Student: The target is a helix-turn-helix transcriptional regulator from Alphaproteobacteria, or possibly one domain of it. Which surface does our 71-residue minibinder cover?

Target: MRTLTVKSKSFLEIPCSISGALELIGNHWSLLIIRDLALISDHHGYLWTTTDVSTPALCARLERLIVSGIVERVRYQGLPSCEAYRLTEKGRDLWTVCLALQEWGDHWNASGCGAPPMETVDRKTGRPLKLAIVDAVTGRAVPPHRIELRPGPGADDSVRRVLSPALRTNP

Starting binder: SNLEKLKELLQRIEKIGIELGVEEDAIAYYKISAIRTLHQRGILPEKVKFTEEDIERLIQDFIDRVTGKAR

This is the structural model for those sequences.
Amino acid sequence: MRTLTVKSKSFLEIPCSISGALELIGNHWSLLIIRDLALISDHHGYLWTTTDVSTPALCARLERLIVSGIVERVRYQGLPSCEAYRLTEKGRDLWTVCLALQEWGDHWNASGCGAPPMETVDRKTGRPLKLAIVDAVTGRAVPPHRIELRPGPGADDSVRRVLSPALRTNP
Amino acid sequence: SNLEKLKELLQRIEKIGIELGVEEDAIAYYKISAIRTLHQRGILPEKVKFTEEDIERLIQDFIDRVTGKAR
């Protein structure tokens, strides 16, 4: 069993879904690529490329996302020399992460434009949308000060120690 | 065809990006962004003709973005 330094290893060895997600998408271009794929991902939207145009840069980014299960290669019957790509269900779930980043960036003017460059709207009504954390039973919004992390079913002793002051007492 | 023009566009973005010292990840991003633009315009899957003017406009947009000269 490997003993790690408290500073770098105890945080890295704590089971953490955010750290796991960053292992998959931690390159900032990955989320921008995912956003662009989501904008063309509908029933007929595919990212198209030809096998003759594959370059090291594009191939490396797409292959990393394919290995991670975020993007899938699809076969297009009408164009045999072409490869098409789309988001998997796993990849489409990252759209909400992209929208959260956009909402934060708009609030803090991260673009520097002074106003939102893009707005998230309901396609049917045209009305602005925003993200909310809702109670999984009632569907009602929960204010940020009531949100708390507690040990989940996958928690080990290290997680329980971090999330409970009583458990942080070291022997 | 629109596919031949797509091949030309992507090859030119790669070549120009390398010549201008653009990092590999940024080049990949611009290629994806260009394909998204072509899809939104109906050029993919070939609802609208992809012209040489479209290619030159997209190339100039790429150059402007990576050099910071949006004029």

Tutor: Helical faces around the target's Trp29 and Arg61, plus the strand carrying Trp48 and the loop after it. Every structure and binding outcome here is predicted from modeled complexes, not measured. Swaps name binder residues; the partners they touch are the target's.

Student: The start has no reliable pose, so Ile32 has no known partners. Does Ile32Val leave predicted binding better or worse?

Tutor: Better, making it the current lead. Val32 rests against Ile33; perhaps the shorter side chain lets the helix seat.

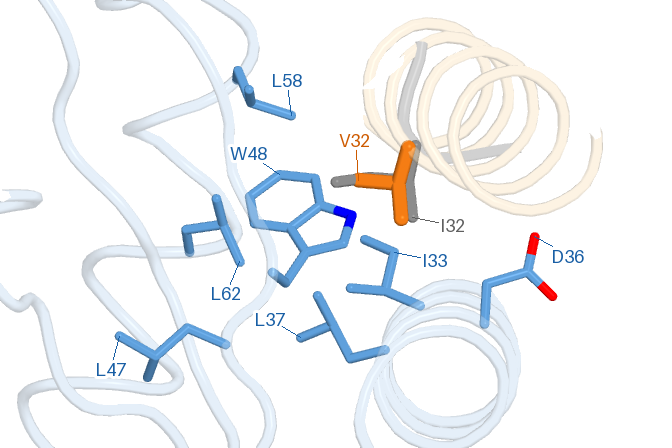
Ile32Val near target Ile33, Leu37 and Leu47, with the old side chain gray, the new orange and target residues blue. Here and below, any dashes link polar atoms that lie close in one sampled model; a bond that most other predictions lack is treated as absent in the text.

Student: Ala26 touches Trp29; Tyr29 contacts Trp29, Leu32 and Ile33 and hydrogen-bonds to Arg35. Does Ala26Val + Tyr29Met improve or worsen predicted binding?

Tutor: Worsens it greatly, leaving no dependable pose. Methionine lacks tyrosine's ring and hydroxyl, though either swap could be responsible.

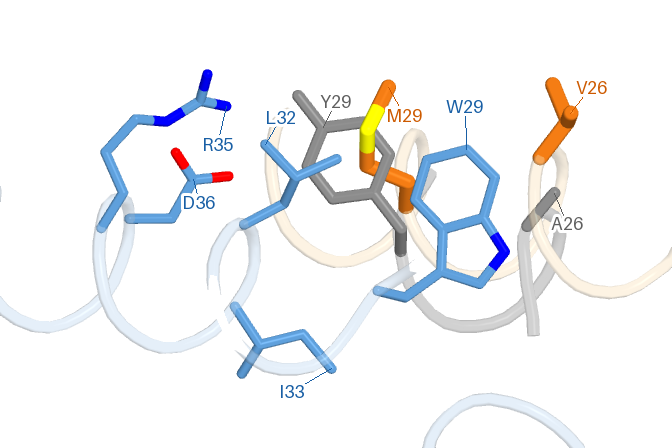
Ala26Val + Tyr29Met near target Trp29, Leu32 and Arg35.

Student: Ala28 sits against Leu58, Tyr29 in that same patch. How does Ala28Arg + Tyr29Asp stack up?

Tutor: Far behind in the prediction, with no settled pose. Both put charge against nonpolar surface, which is probably costly.

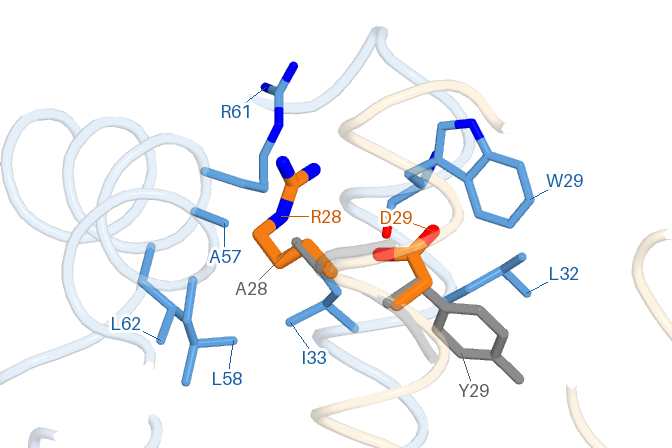
Ala28Arg + Tyr29Asp, overlaid on the earlier pose, near target Trp29, Ile33 and Leu58.

Student: Glu23 touches and hydrogen-bonds to Trp29, while Ala28 meets Leu58. Is Glu23Asp + Ala28Val better or worse?

Tutor: Predicted worse, and the pose is uncertain. Aspartate may fall short of Trp29, or valine may crowd the interface.

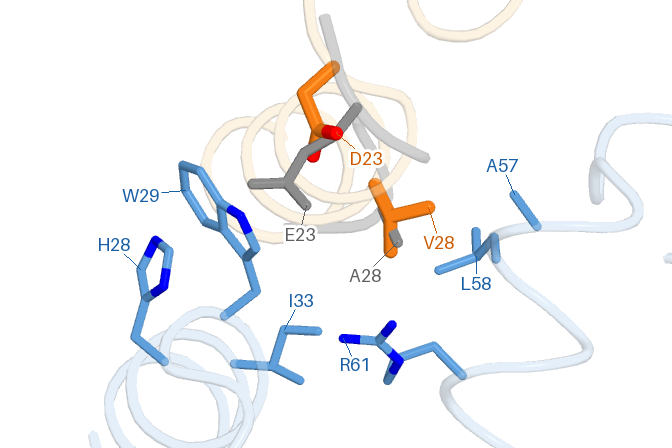
Glu23Asp + Ala28Val near target Trp29, Leu58 and Arg61.

Student: Leu10 lies against Val53 and Ser54, Ile35 against Trp48. Does Leu10Gly + Ile35Tyr help or hurt?

Tutor: It is predicted to hurt badly, with no trustworthy pose. Glycine may weaken the helix, or tyrosine may be too bulky.

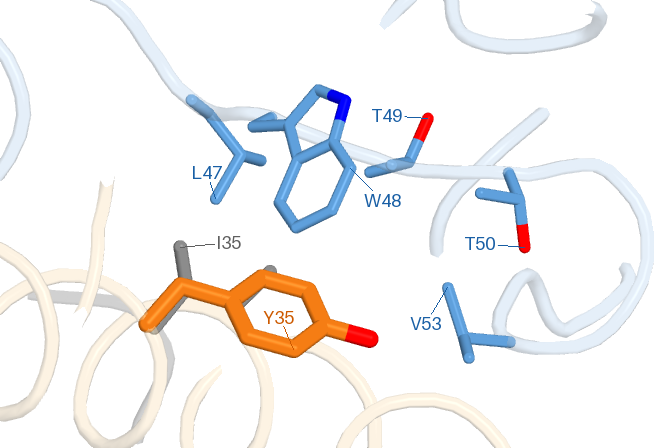
Ile35Tyr near target Leu47, Trp48 and Val53.

Student: Back to Ala28 by Leu58 and Tyr29 by Trp29. How does Ala28Leu + Tyr29Gln compare?

Tutor: Far behind on modeled binding, without a clear pose. Added bulk and a missing ring are both suspects.

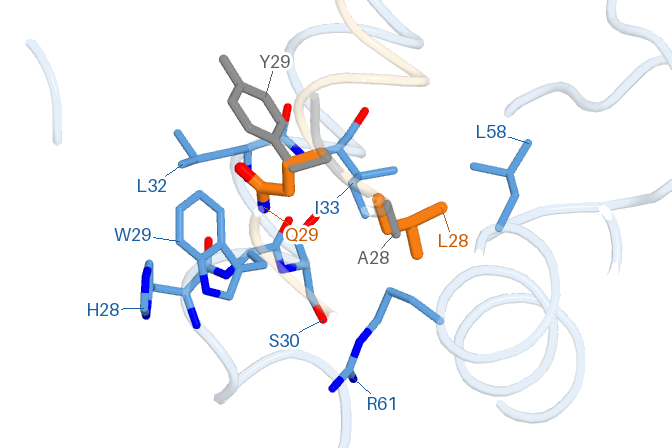
Ala28Leu + Tyr29Gln, overlaid on the earlier pose, near target Trp29, Ile33 and Leu58.

Student: Tell me whether Leu10Asn alone, beside Val53 and Ser54, is better or worse.

Tutor: Worse, by prediction, and the placement becomes unreliable. Leucine's nonpolar bulk likely supports the contact or the binder's own fold.

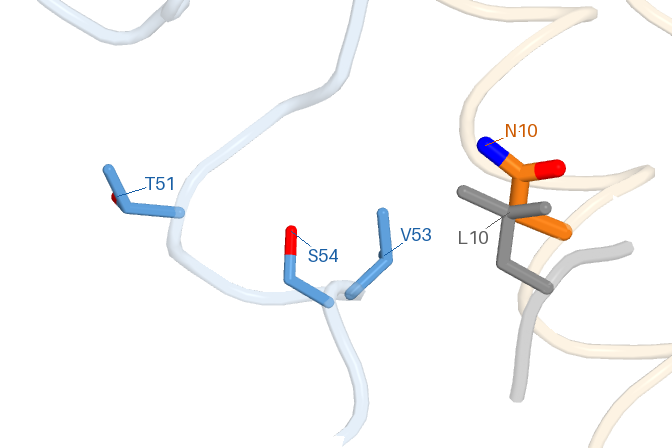
Leu10Asn near target Val53 and Ser54.

Student: Asp25 touches Trp29, hydrogen-bonds to Asn27 and salt-bridges Arg61. Does Asp25Asn improve or worsen things?

Tutor: It sharply worsens predicted binding, and no firm pose remains. Asparagine keeps the size without the charge, so it may occupy that space with too little in return.

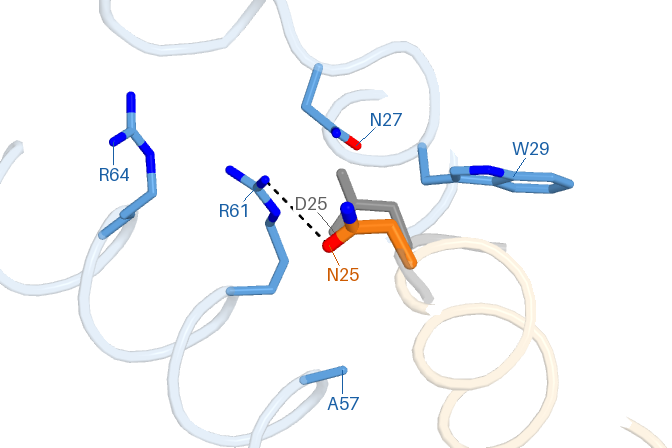
Asp25Asn near target Asn27, Trp29 and Arg61.

Student: Ile35 leans on Trp48. How does Ile35Gln stack up?

Tutor: Ahead in the prediction, so it becomes the current lead. Gln35 contacts Leu47 and Trp48 and hydrogen-bonds to Trp48's backbone; its amide probably suits the exposed strand edge. Elsewhere, binder Tyr29 gains a bond to Asp36, while binder Asp25 loses its bond to Asn27.

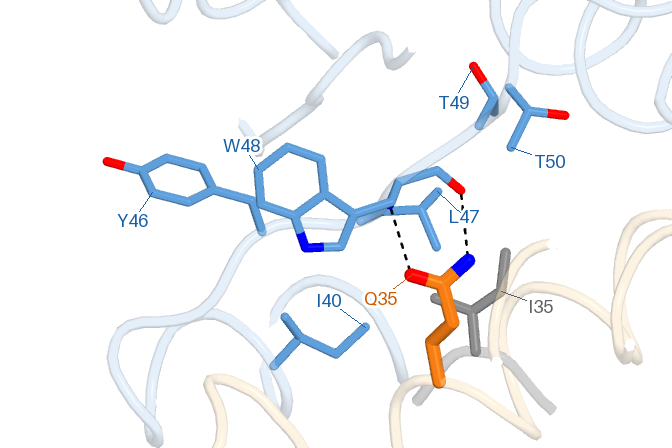
Ile35Gln near target Leu47 and Trp48.

Student: Asp25 still touches Trp29 and pairs with Arg61. Is Asp25Gly better or worse?

Tutor: Predicted better, and we keep it. Gly25 only grazes those residues, so the salt bridge is dispensable in this lead. The contacts don't explain the gain; perhaps having no side chain relieves crowding that asparagine would preserve.

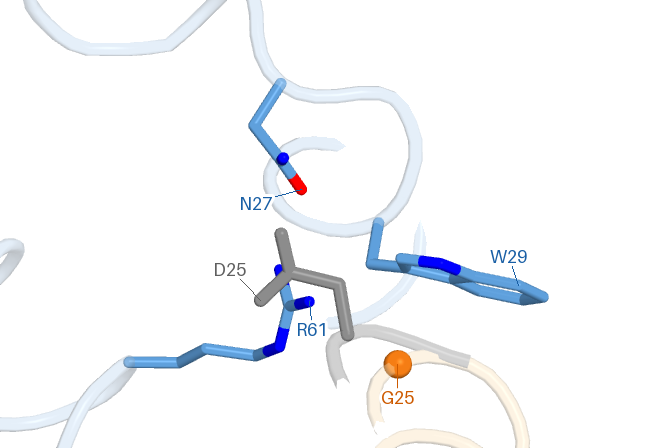
Asp25Gly near target Asn27, Trp29 and Arg61.

Student: Gln11 hydrogen-bonds to Asp52 and touches Ser54; Gly25 skims Trp29 and Arg61. Does Gln11Glu + Gly25Asp help or hurt?

Tutor: It hurts predicted binding. The Arg61 salt bridge returns, but Glu11, now touching Val53, sits near like-charged Asp52. Undoing the previous step could explain the loss by itself.

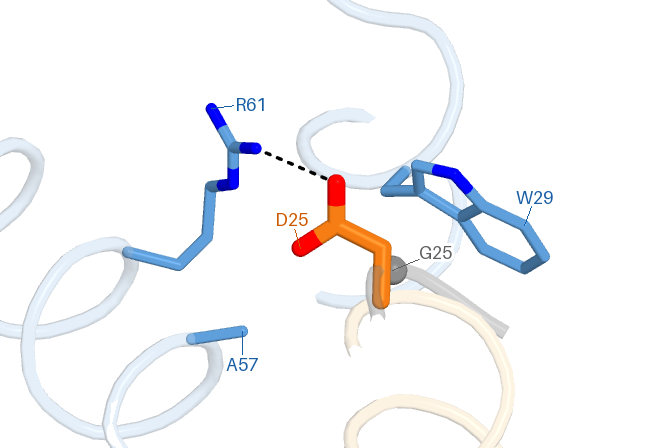
Gly25Asp near target Trp29, Ala57 and Arg61.

Student: Leu3 contacts Trp48 and Leu79; Lys31 touches Thr55 and bonds to Ser54's backbone. How does Leu3Met + Lys31Gln compare?

Tutor: Ahead on computed binding, and both carry forward. Met3 meets Trp48 and Cys82, Gln31 meets Leu58, and binder Glu14 gains a bond to Ala57's backbone. Nonpolar packing may improve, but neither swap can claim the credit alone.

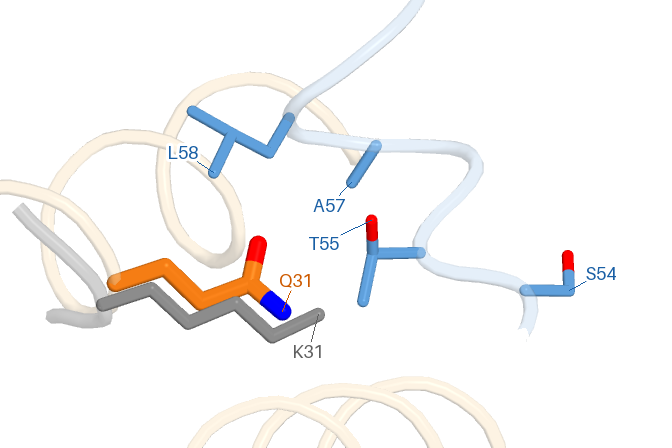
Lys31Gln near target Ser54, Thr55 and Leu58.

Student: Ala28 now touches Ala57 and Arg61; Gln35 holds Leu47 and Trp48. Is Ala28Val + Gln35Met better or worse?

Tutor: Predicted far worse. Val28 adds Ile33 and Leu58 as neighbors, but Met35 keeps only Leu47, losing the backbone bond. That loss, or crowding by valine, may outweigh the extra contact.

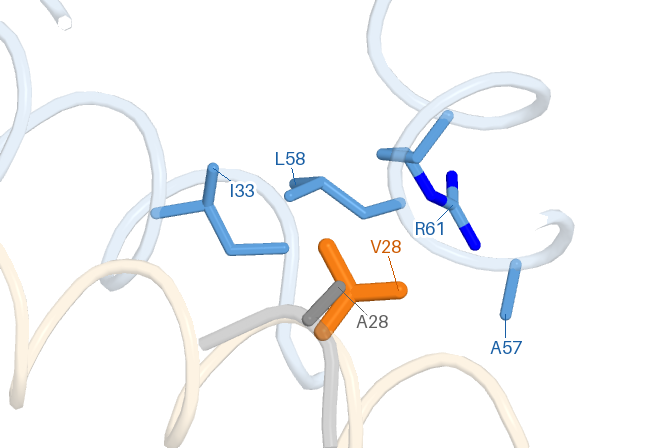
Ala28Val near target Ile33, Ala57, Leu58 and Arg61.

Student: Glu14 spans Thr55 to Ala57, Tyr29 holds its patch and Arg35, and Arg36 touches Leu39 and Ile40 while salt-bridging Asp36. Does Glu14Val + Tyr29Arg + Arg36His improve or worsen binding?

Tutor: The prediction worsens greatly. Val14 retains only Thr55, Arg29 loses Ile33 and faces like-charged Arg35, and His36 drops the salt bridge. Any could contribute.

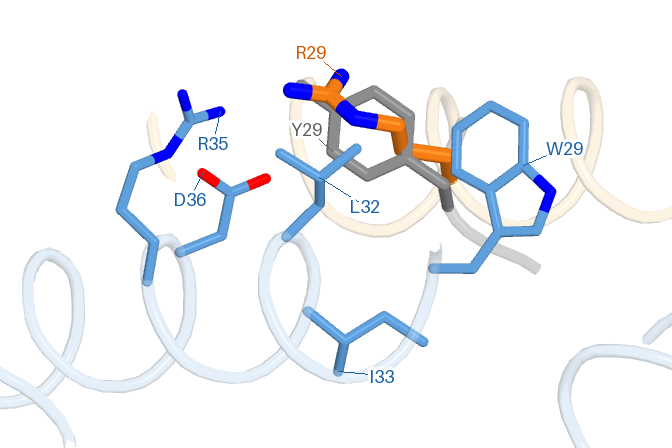
Tyr29Arg near target Trp29, Leu32, Ile33 and Arg35.

Student: Lys7 touches Thr50 and salt-bridges Asp52; Glu23 and Tyr29 both engage Trp29. How does Lys7Asp + Glu23Met + Tyr29Glu stack up?

Tutor: Far behind, as modeled, with no credible pose. Asp7 might repel Asp52, and the other swaps likely loosen the grip on Trp29.

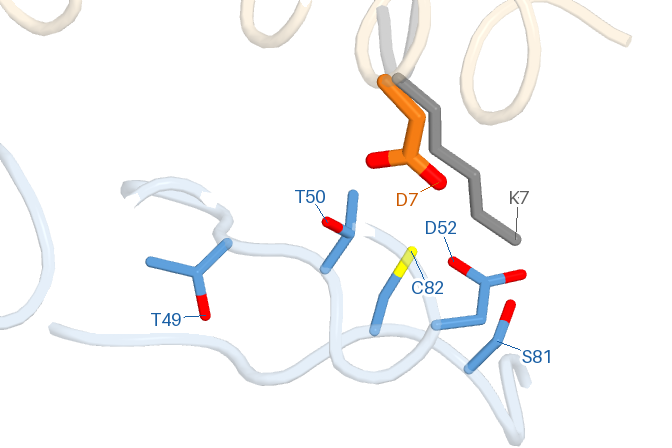
Lys7Asp, overlaid on the earlier pose, near target Thr50, Asp52 and Cys82.

Student: Lys7 has those same partners, Gln11 touches Val53, and Ile27 touches Ala57. Is Lys7Phe + Gln11Glu + Ile27Leu better or worse?

Tutor: Predicted better, and it takes the lead. Phe7 gives up the salt bridge and lies across Trp48, Thr49, Thr50 and Cys82; Glu11 and Leu27 keep their predecessors' partners. The ring's broad packing is a plausible cause, though untested alone. Evidently Glu11 can be tolerated.

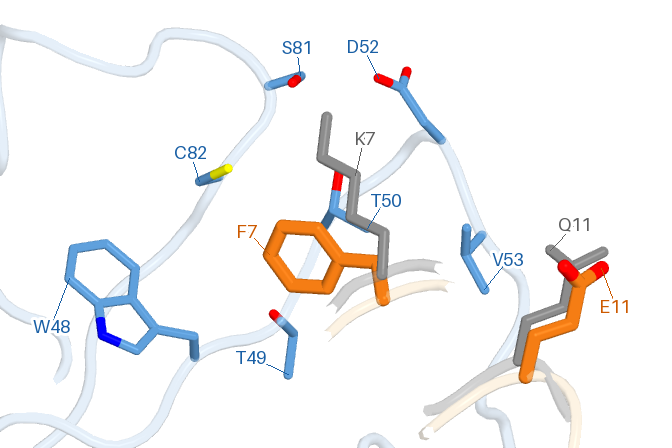
Lys7Phe + Gln11Glu near target Trp48, Thr50, Val53 and Cys82.

Student: Which design is best overall?

Tutor: That one, combining Leu3Met + Lys7Phe + Gln11Glu + Asp25Gly + Ile27Leu + Lys31Gln + Ile32Val + Ile35Gln. It is predicted to bind far better than the start, with a well-defined interface.

Final binder: SNMEKLFELLERIEKIGIELGVEEGALAYYQVSAQRTLHQRGILPEKVKFTEEDIERLIQDFIDRVTGKAR

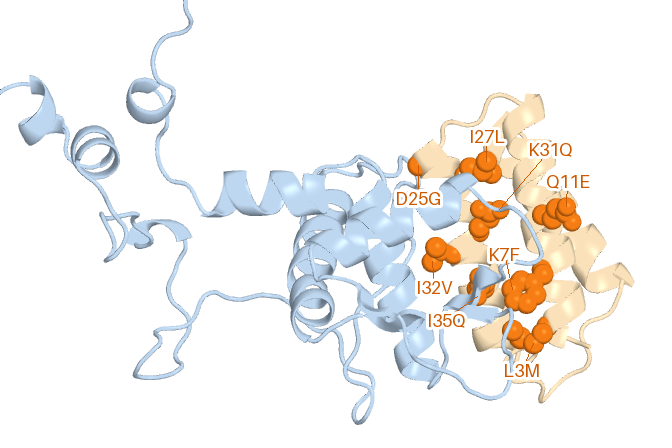
The final complex, target pale blue and binder pale orange, with side chains that differ from the start as orange spheres.

Student: So what does this target want?

Tutor: The predictions favor nonpolar cover for the target's Trp48, here from binder Met3, Leu6 and Phe7, with Gln35 bonding to its backbone. They favor a compact Val32 against target Ile33, Leu37 and Leu47, leucine at binder position 10, and glycine at 25 even at the cost of a salt bridge.

The best design also keeps binder Tyr29 and Glu23 on target Trp29, and binder Arg36 paired with target Asp36. Avoid asparagine at 10 or 25, and be wary of replacing Tyr29 or enlarging Ala28: every such variant is predicted to bind worse, although each carries other swaps too.